# Fitting a nanobody to RNAP delta factor

The starting design is a 113-residue nanobody that rests its three CDR loops and one framework residue on a mostly helical face of its target, the RNAP delta factor from Clostridiales Family XVII. Incertae Sedis.

Target sequence: MQVTDAAYEVLKEHGQPMEVQDLLDETLRKLGQDREARQVARIYTEINLDVRFQYRGNSMWGLKEWLPKSVAKGSTGRSGGYDDEENGDVEEDEG

Starting design: QVQLQESGGGLVQAGGSLRLSCAASGNISSIVSMGWYRQAPGKEREFVAAITRYGYIVYADSVKGRFTISRDNAKNTVYLQMNSLKPEDTAVYYCASNLGRYWGQGTQVTVSS

Predicted structure:
Amino acid sequence: MQVTDAAYEVLKEHGQPMEVQDLLDETLRKLGQDREARQVARIYTEINLDVRFQYRGNSMWGLKEWLPKSVAKGSTGRSGGYDDEENGDVEEDEG
Amino acid sequence: QVQLQESGGGLVQAGGSLRLSCAASGNISSIVSMGWYRQAPGKEREFVAAITRYGYIVYADSVKGRFTISRDNAKNTVYLQMNSLKPEDTAVYYCASNLGRYWGQGTQVTVSS
């Protein structure tokens, strides 16, 4: 099981945004891995690279699929440099 | 393509302090974490600390309470403030982005007793 798939399932099971420490701890538990600093850093870095995850501010993380369509468009540039595609189902074309 | 440039290493007595810097250039938007690793003679490279895009910080247990990582986003630079240095902190310190996708050249830190 990839670490980001485990983190995705943790958030899906939780049903709402989680504080990063809790998300990382539950992800490690689901993977059956010890809380080592390098593994914590790895999981968090991979979460940041994965488009399914959305930073919500104040150390909270959620799934991009939870964003309302209008919020996802109103808060981002479609070409923005991060996750902007937010990729709810609101169209932003081309690009 | 990311380039990382370290600075700030040197020789210091036990109990002393040093501040390392790592400036990133190139494809900055691809960087989601920056951090430090170290390798002492005859030992494996080990994780020291990392800071992520949104400010989450992780330290290895051996340096907690003594080292502080920080970031200046305007300069794309990460710092490692190393206090209460011990001879066992002697190593080459490497800056890395995204957990070693890109590495700096390393800077020597030597702590004399």
């Amino acid at each position: 099981m990839q670490v980001t798939d485990a983190a995705y399932e943790v958030l899906k099971e939780h049903g709402q945004p989680m504080e990063v420490q809790d998300l990382l701890d539950e992800t490690l538990r689901k993977l059956g891995q010890d809380r080592e600093a390098r593994q914590v850093a790895r999981i968090y870095t991979e979460i940041n690279l994965d488009v399914r995850f959305q930073y919500r501010g104040n150390s909270m993380w959620g799934l991009k699929e939870w964003l309302p369509k209008s919020v996802a468009k109103g808060s981002t540039g479609r070409s923005g440099g991060y996750d902007d595609e937010e990729n709810g189902d609101v169209e932003e074309d081309e690009g | 393509q990311v380039q990382l440039q370290e600075s700030g290493g040197g020789l210091v007595q036990a109990g002393g302090s040093l501040r390392l810097s790592c400036a990133a250039s190139g494809n900055i938007s691809s960087i989601v974490s920056m951090g430090w690793y170290r390798q002492a003679p005859g030992k494996e490279r080990e994780f020291v600390a990392a800071i992520t895009r949104y400010g989450y910080i992780v330290y290895a247990d051996s340096v907690k309470g003594r080292f502080t990582i920080s970031r200046d986003n305007a300069k794309n630079t990460v710092y490692l403030q190393m206090n209460s240095l011990k001879p066992e902190d002697t190593a080459v310190y490497y800056c890395a982005s995204n957990l070693g996708r890109y590495w700096g050249q390393g800077t020597q830190v030597t702590v004399s007793s």

In CDR1, binder Val32 lies against target Thr45, Asn48 and Leu49, while binder Ser33 hydrogen-bonds to Thr45. In CDR2, binder Thr52, Tyr56 and Val58 cover a patch that includes target Leu24, Val40 and Tyr44, and binder Tyr54 reaches target Tyr55 and Trp61. The binder's framework Phe47 and CDR3 Leu99 both meet target Ala41.

Numbering runs sequentially along each chain and follows no antibody scheme. However plausible, all the structures and binding effects here are computed, not measured.

## The CDR1 and CDR2 loops

Trial 1. Does Ser33Thr render the binder less effective at binding the target?

Result: No, it is predicted to be about equally effective. Threonine retains a hydroxyl and the hydrogen bond to target Thr45, though it packs less closely there. The starting design remains the best design so far.

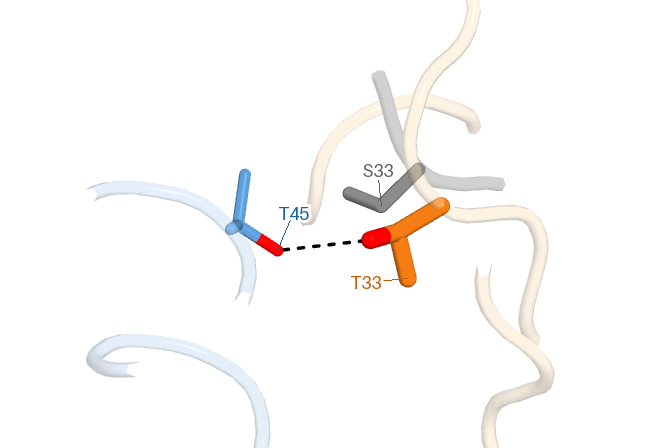
Ser33Thr beside target Thr45, with the old side chain gray, the new one orange and the target blue. Dashes in these pictures mark polar contacts in a single prediction; some don't hold up in repeat predictions, and the text doesn't count them.

Trial 2. Does the Val32Phe variant hold on to the target more tightly?

Result: Seemingly not; its predicted grip loosens greatly. Valine fits against target Thr45, Asn48 and Leu49, whereas the variant cannot be placed reliably. A phenyl ring may be too bulky for this spot, and valine stays.

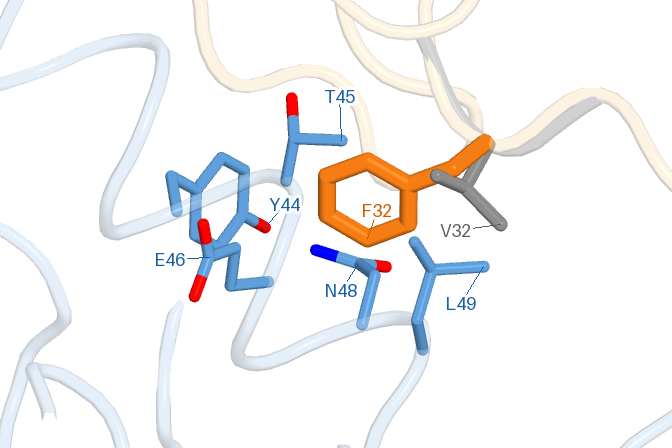
Val32Phe laid onto the earlier pose, near target Thr45, Asn48 and Leu49.

Trial 3. Is pairing Ser33Thr with Tyr56Phe predicted to strengthen or weaken binding?

Result: It is predicted to strengthen it, and both swaps are kept. Binder Phe56 gives up tyrosine's hydrogen bond to target Gln21 but adds target Val40 to the ring's neighbors, Val20, Gln21, Leu24 and Tyr44. The backbone of binder Arg53 also gains a hydrogen bond to target Tyr44. Since Ser33Thr alone changes little, the benefit likely comes from matching a nonpolar ring to a largely hydrophobic patch.

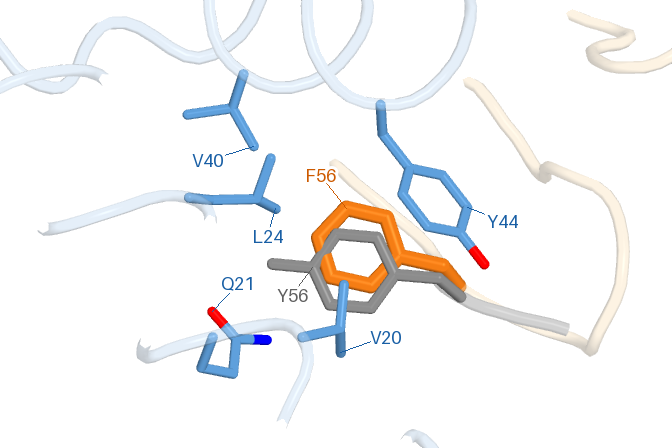
Tyr56Phe among target Val20, Gln21, Leu24, Val40 and Tyr44.

Trial 4. How does Tyr54Arg change affinity for the target?

Result: It is predicted to lower it sharply, so the swap is dropped. Tyrosine lies against target Tyr55 and Trp61, while the arginine variant has no dependable pose. A flexible, charged chain seems a poor substitute for a ring here.

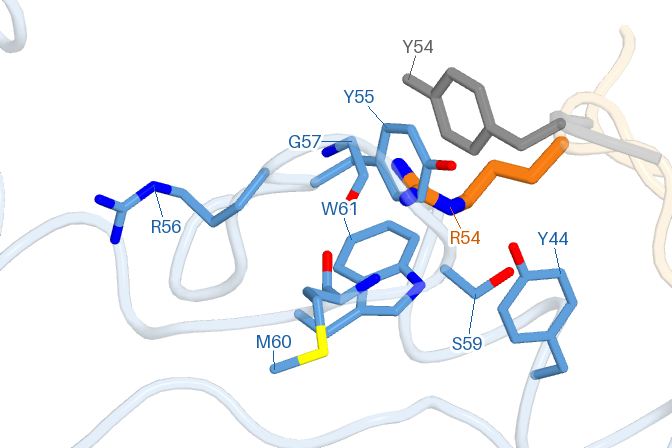
Tyr54Arg laid onto the earlier pose, near target Tyr44, Tyr55 and Trp61.

Trial 5. Do Thr33Ser, Met34Thr and Tyr54His together render the binder less effective?

Result: Yes, it is predicted to be less effective, and none is kept. Binder Ser33 still bonds to target Thr45, and binder position 34 stays off the interface. The smaller histidine ring reaches target Tyr55 but not Trp61. The binder also loses its Arg53 backbone bond and Leu99's contact with target Ala41. Reduced aromatic packing could contribute, but the swaps cannot be separated.

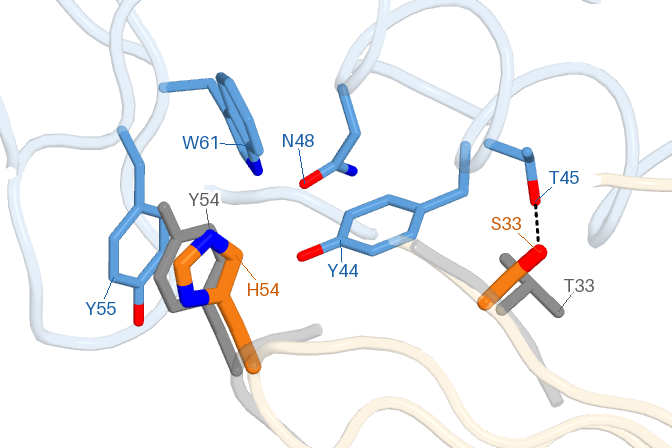
Tyr54His and Thr33Ser with target Tyr44, Thr45, Asn48, Tyr55 and Trp61.

## The loops along the target's Thr45 helix

Trial 6. Does the variant with Val32Ile and Leu99Gly hold on more tightly?

Result: Seemingly not; its modelled grip is far looser, and both swaps are discarded. No trustworthy pose emerges. Glycine removes the side chain covering target Ala41, Arg42 and Thr45 and may make CDR3 floppier, while isoleucine adds bulk in CDR1. Either could be responsible.

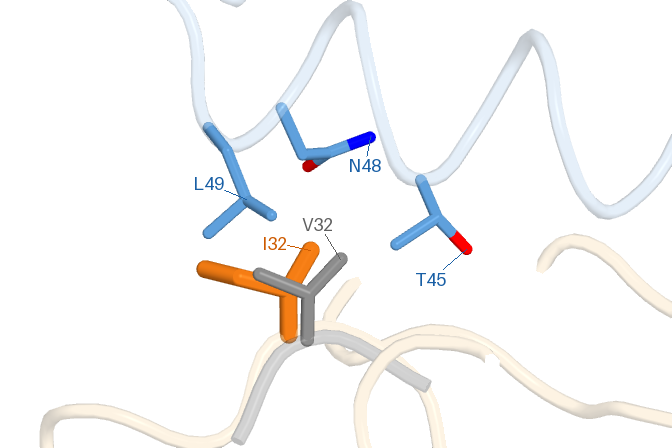
Val32Ile beside target Thr45, Asn48 and Leu49.

Trial 7. Are Met34Ile, Gly55Asn and Leu99Met together predicted to strengthen or weaken binding?

Result: They are predicted to strengthen it greatly, and all three enter the best design so far. Binder Met99 keeps leucine's contacts and also reaches target Arg38. Its flexible, unbranched chain may suit the hydrocarbon stems of target Arg38 and Arg42. Binder Ile34 and Asn55 make no lasting contact here but could shape their loops, so the credit belongs to the group.

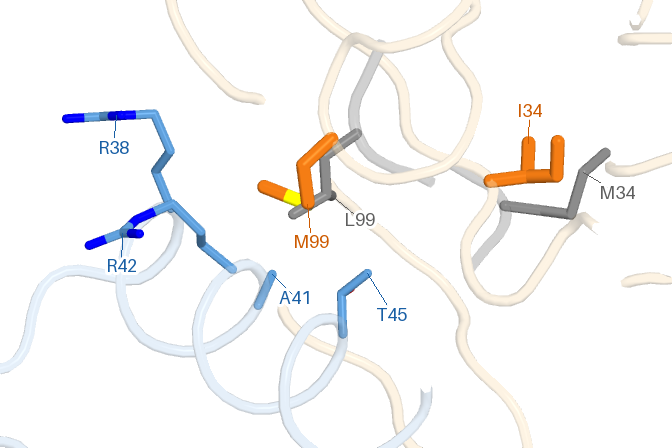
Leu99Met and Met34Ile with target Arg38, Ala41, Arg42 and Thr45.

Trial 8. How does Arg53Lys change affinity for the target?

Result: Computed affinity falls steeply, so arginine stays. The backbone bond to target Tyr44 disappears and the pose shifts. Binder Thr33 loses its packing against target Thr45, and binder Val58 leaves target Ala37 and Ala41. Lysine preserves the positive charge, so arginine's shape may matter indirectly, perhaps by supporting the loop.

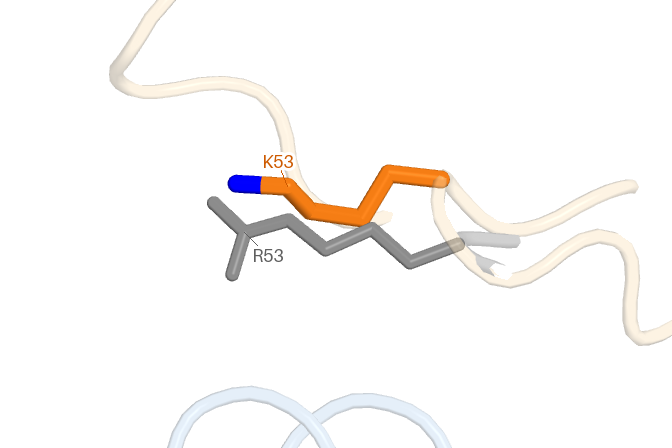
Arg53Lys with the old binder laid onto the new pose and no target residue near enough to draw.

Trial 9. Do Thr33Asp and Asn98Gly render the binder less effective?

Result: Yes, it is expected to bind less well, and neither is adopted. Aspartate only grazes target Thr45, losing threonine's hydrogen bond and packing, and glycine removes asparagine's faint contact with target Thr45 and Leu49. A carboxylate cannot donate a hydrogen bond as a hydroxyl does, which may explain part of the loss.

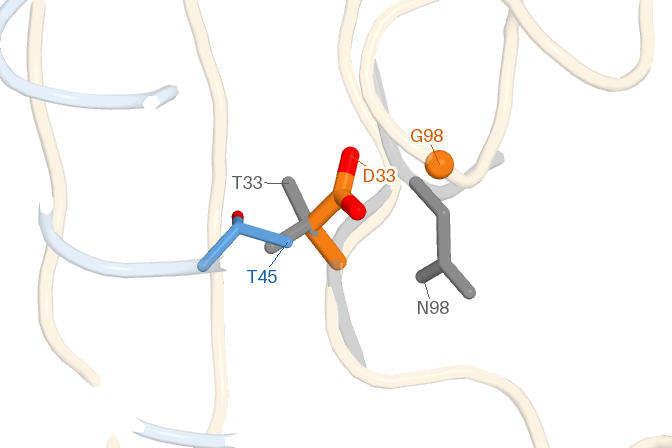
Thr33Asp and Asn98Gly near target Thr45, with the old binder laid onto the new pose.

## Around the target's Tyr44, Tyr55 and Trp61

Trial 10. Does the variant with Thr33Lys and Phe56Tyr hold on more tightly?

Result: Seemingly not; its predicted grip is much weaker, and the pair is set aside. The variant's placement is uncertain, so its contacts are unknown. Tyrosine at binder position 56 is tolerated in the starting design, which casts more suspicion on the long, charged lysine beside target Thr45, without proving it responsible.

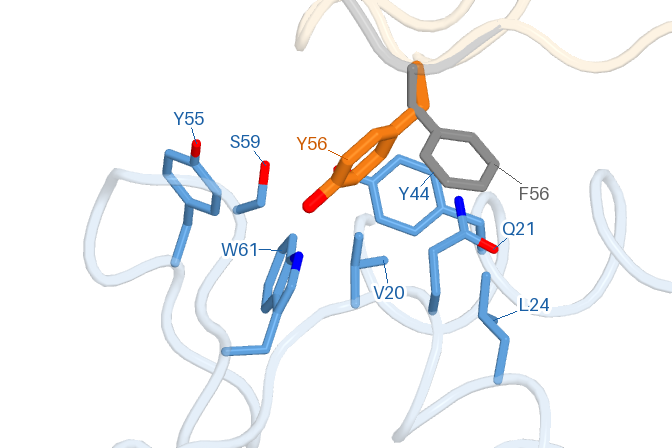
Phe56Tyr laid onto the earlier pose, near target Val20, Gln21, Leu24 and Tyr44.

Trial 11. Is combining Tyr54Asn and Phe56Leu predicted to strengthen or weaken binding?

Result: It is predicted to weaken it, so both rings stay. Binder Asn54 trades target Tyr55 and Trp61 for packing and a hydrogen bond with Tyr44. Binder Leu56 keeps target Tyr44 but misses Val20, Leu24 and Val40. Other contacts come and go, and the binder's Arg53 backbone bond is lost. The smaller side chains apparently cover too little of this surface.

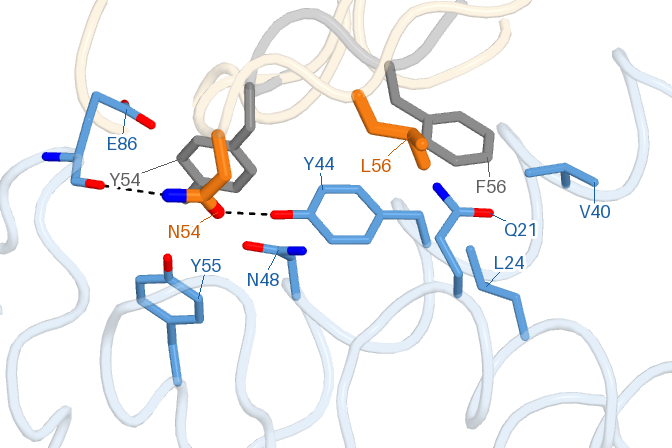
Phe56Leu and Tyr54Asn with target Leu24, Val40, Tyr44 and Tyr55.

Trial 12. How do Thr52Leu and Asn98Tyr change affinity?

Result: They lower predicted affinity by a wide margin, and neither is kept. Leucine extends beyond target Tyr44 to Ala41 and Thr45, while the new tyrosine only brushes target Leu49. The binder shifts, and its Val32, Thr33 and Met99 lose packing against target Asn48, Thr45 and Arg38, respectively. The added bulk may push these neighbors out of place.

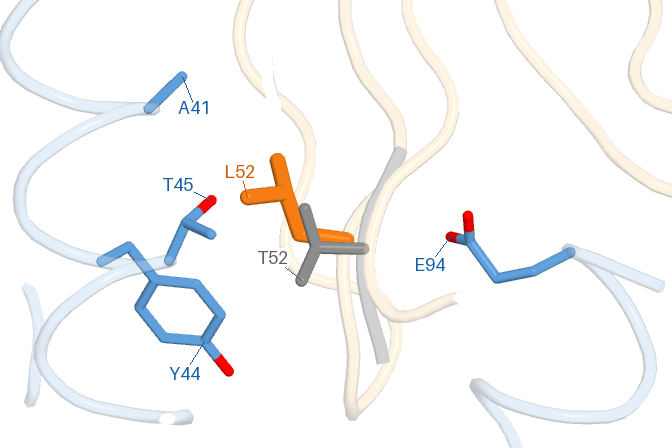
Thr52Leu near target Ala41, Tyr44 and Thr45, with the old binder laid onto the new pose.

Trial 13. Does Tyr54Trp render the binder less effective?

Result: Yes, it is modelled as far less effective, and the swap is dropped. The binder sits differently, with tryptophan on target Ala37, Arg38 and Ala41 instead of Tyr55 and Trp61. Being aromatic seems insufficient, as the larger ring may not fit where tyrosine does.

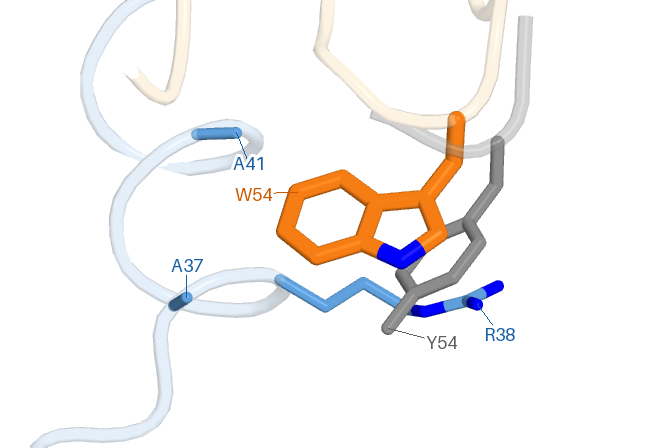
Tyr54Trp by target Ala37, Arg38 and Ala41, with the old binder laid onto the new pose.

Trial 14. Does the Tyr54Leu variant hold on more tightly?

Result: Seemingly not; its computed grip loosens greatly, so tyrosine remains. Leucine touches target Tyr55 but misses Trp61. The binder's Arg53 backbone bond goes too, although its Asn98 gains packing against target Thr45. As with histidine, this suggests a need to span both target rings.

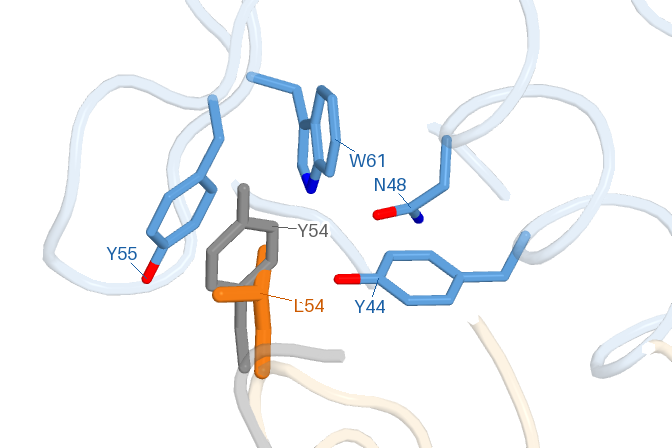
Tyr54Leu with target Tyr44, Asn48, Tyr55 and Trp61.

## Side chains facing the target's Tyr44 and Thr45

Trial 15. Are Val32Ile and Thr33Ala predicted to strengthen or weaken binding?

Result: They are predicted to weaken it and are not carried forward. Isoleucine preserves valine's contacts, but alanine has no hydroxyl and hardly reaches target Thr45. The missing hydrogen bond is the likelier cause, though neither swap is tested alone.

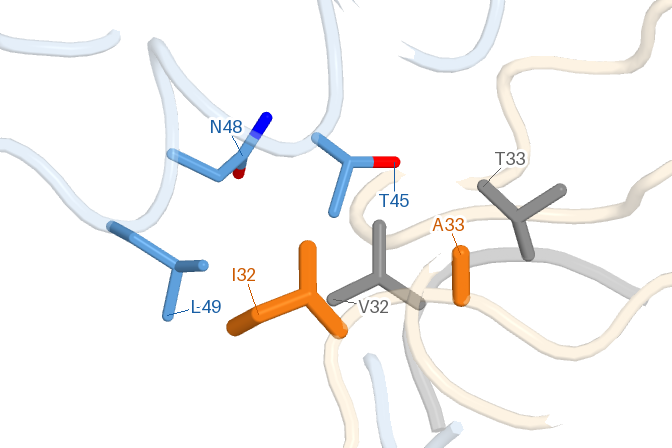
Val32Ile and Thr33Ala beside target Thr45, Asn48 and Leu49.

Trial 16. How does Thr52Ala change affinity for the target?

Result: It raises predicted affinity, and the swap is kept. Alanine still meets target Tyr44, the pose shifts, and binder Asn98 settles against target Thr45. A smaller side chain may let the loops seat better, which would also fit the outcome of the variant carrying leucine here.

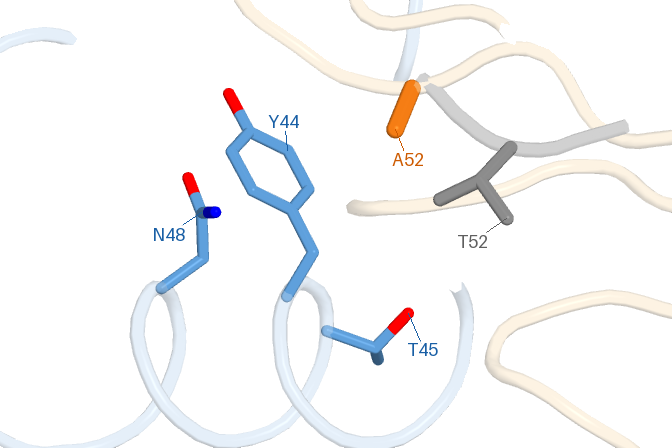
Thr52Ala with target Tyr44, Thr45 and Asn48.

## The whole interface

The best design overall comes from trial 16 and carries Ser33Thr, Met34Ile, Thr52Ala, Gly55Asn, Tyr56Phe and Leu99Met. It is predicted to bind far better than the starting design. In its confidently modelled interface, binder Tyr54 also touches target Asp84, and binder Asn55 meets target Glu85.

Final design: QVQLQESGGGLVQAGGSLRLSCAASGNISSIVTIGWYRQAPGKEREFVAAIARYNFIVYADSVKGRFTISRDNAKNTVYLQMNSLKPEDTAVYYCASNMGRYWGQGTQVTVSS

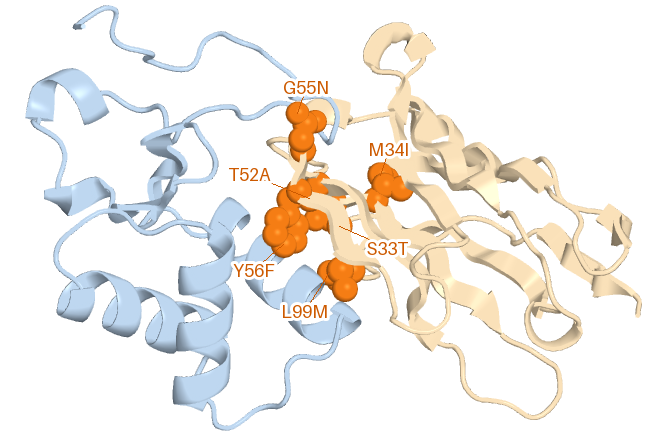
The final complex, with the target pale blue, the binder pale orange and the side chains that differ from the start as orange spheres.

Along the target's Thr45 helix, the predictions favor a binder with compact valine at 32, a small hydroxyl-bearing residue at 33 and alanine at 52, supported by hydrophobic Phe47, Val58 and Met99. In CDR2 they favor tyrosine at 54 to span target Tyr55 and Trp61, phenylalanine at 56 for the hydrophobic patch around target Leu24 and Val40, and arginine at 53, with its backbone bonded to target Tyr44.

They disfavor a bulky ring at binder position 32, lysine at 53 and every replacement tried at 54. Less certainly, because the swaps come in combinations, they also disfavor charge or alanine at 33, leucine at 52 or 56, and glycine at 99.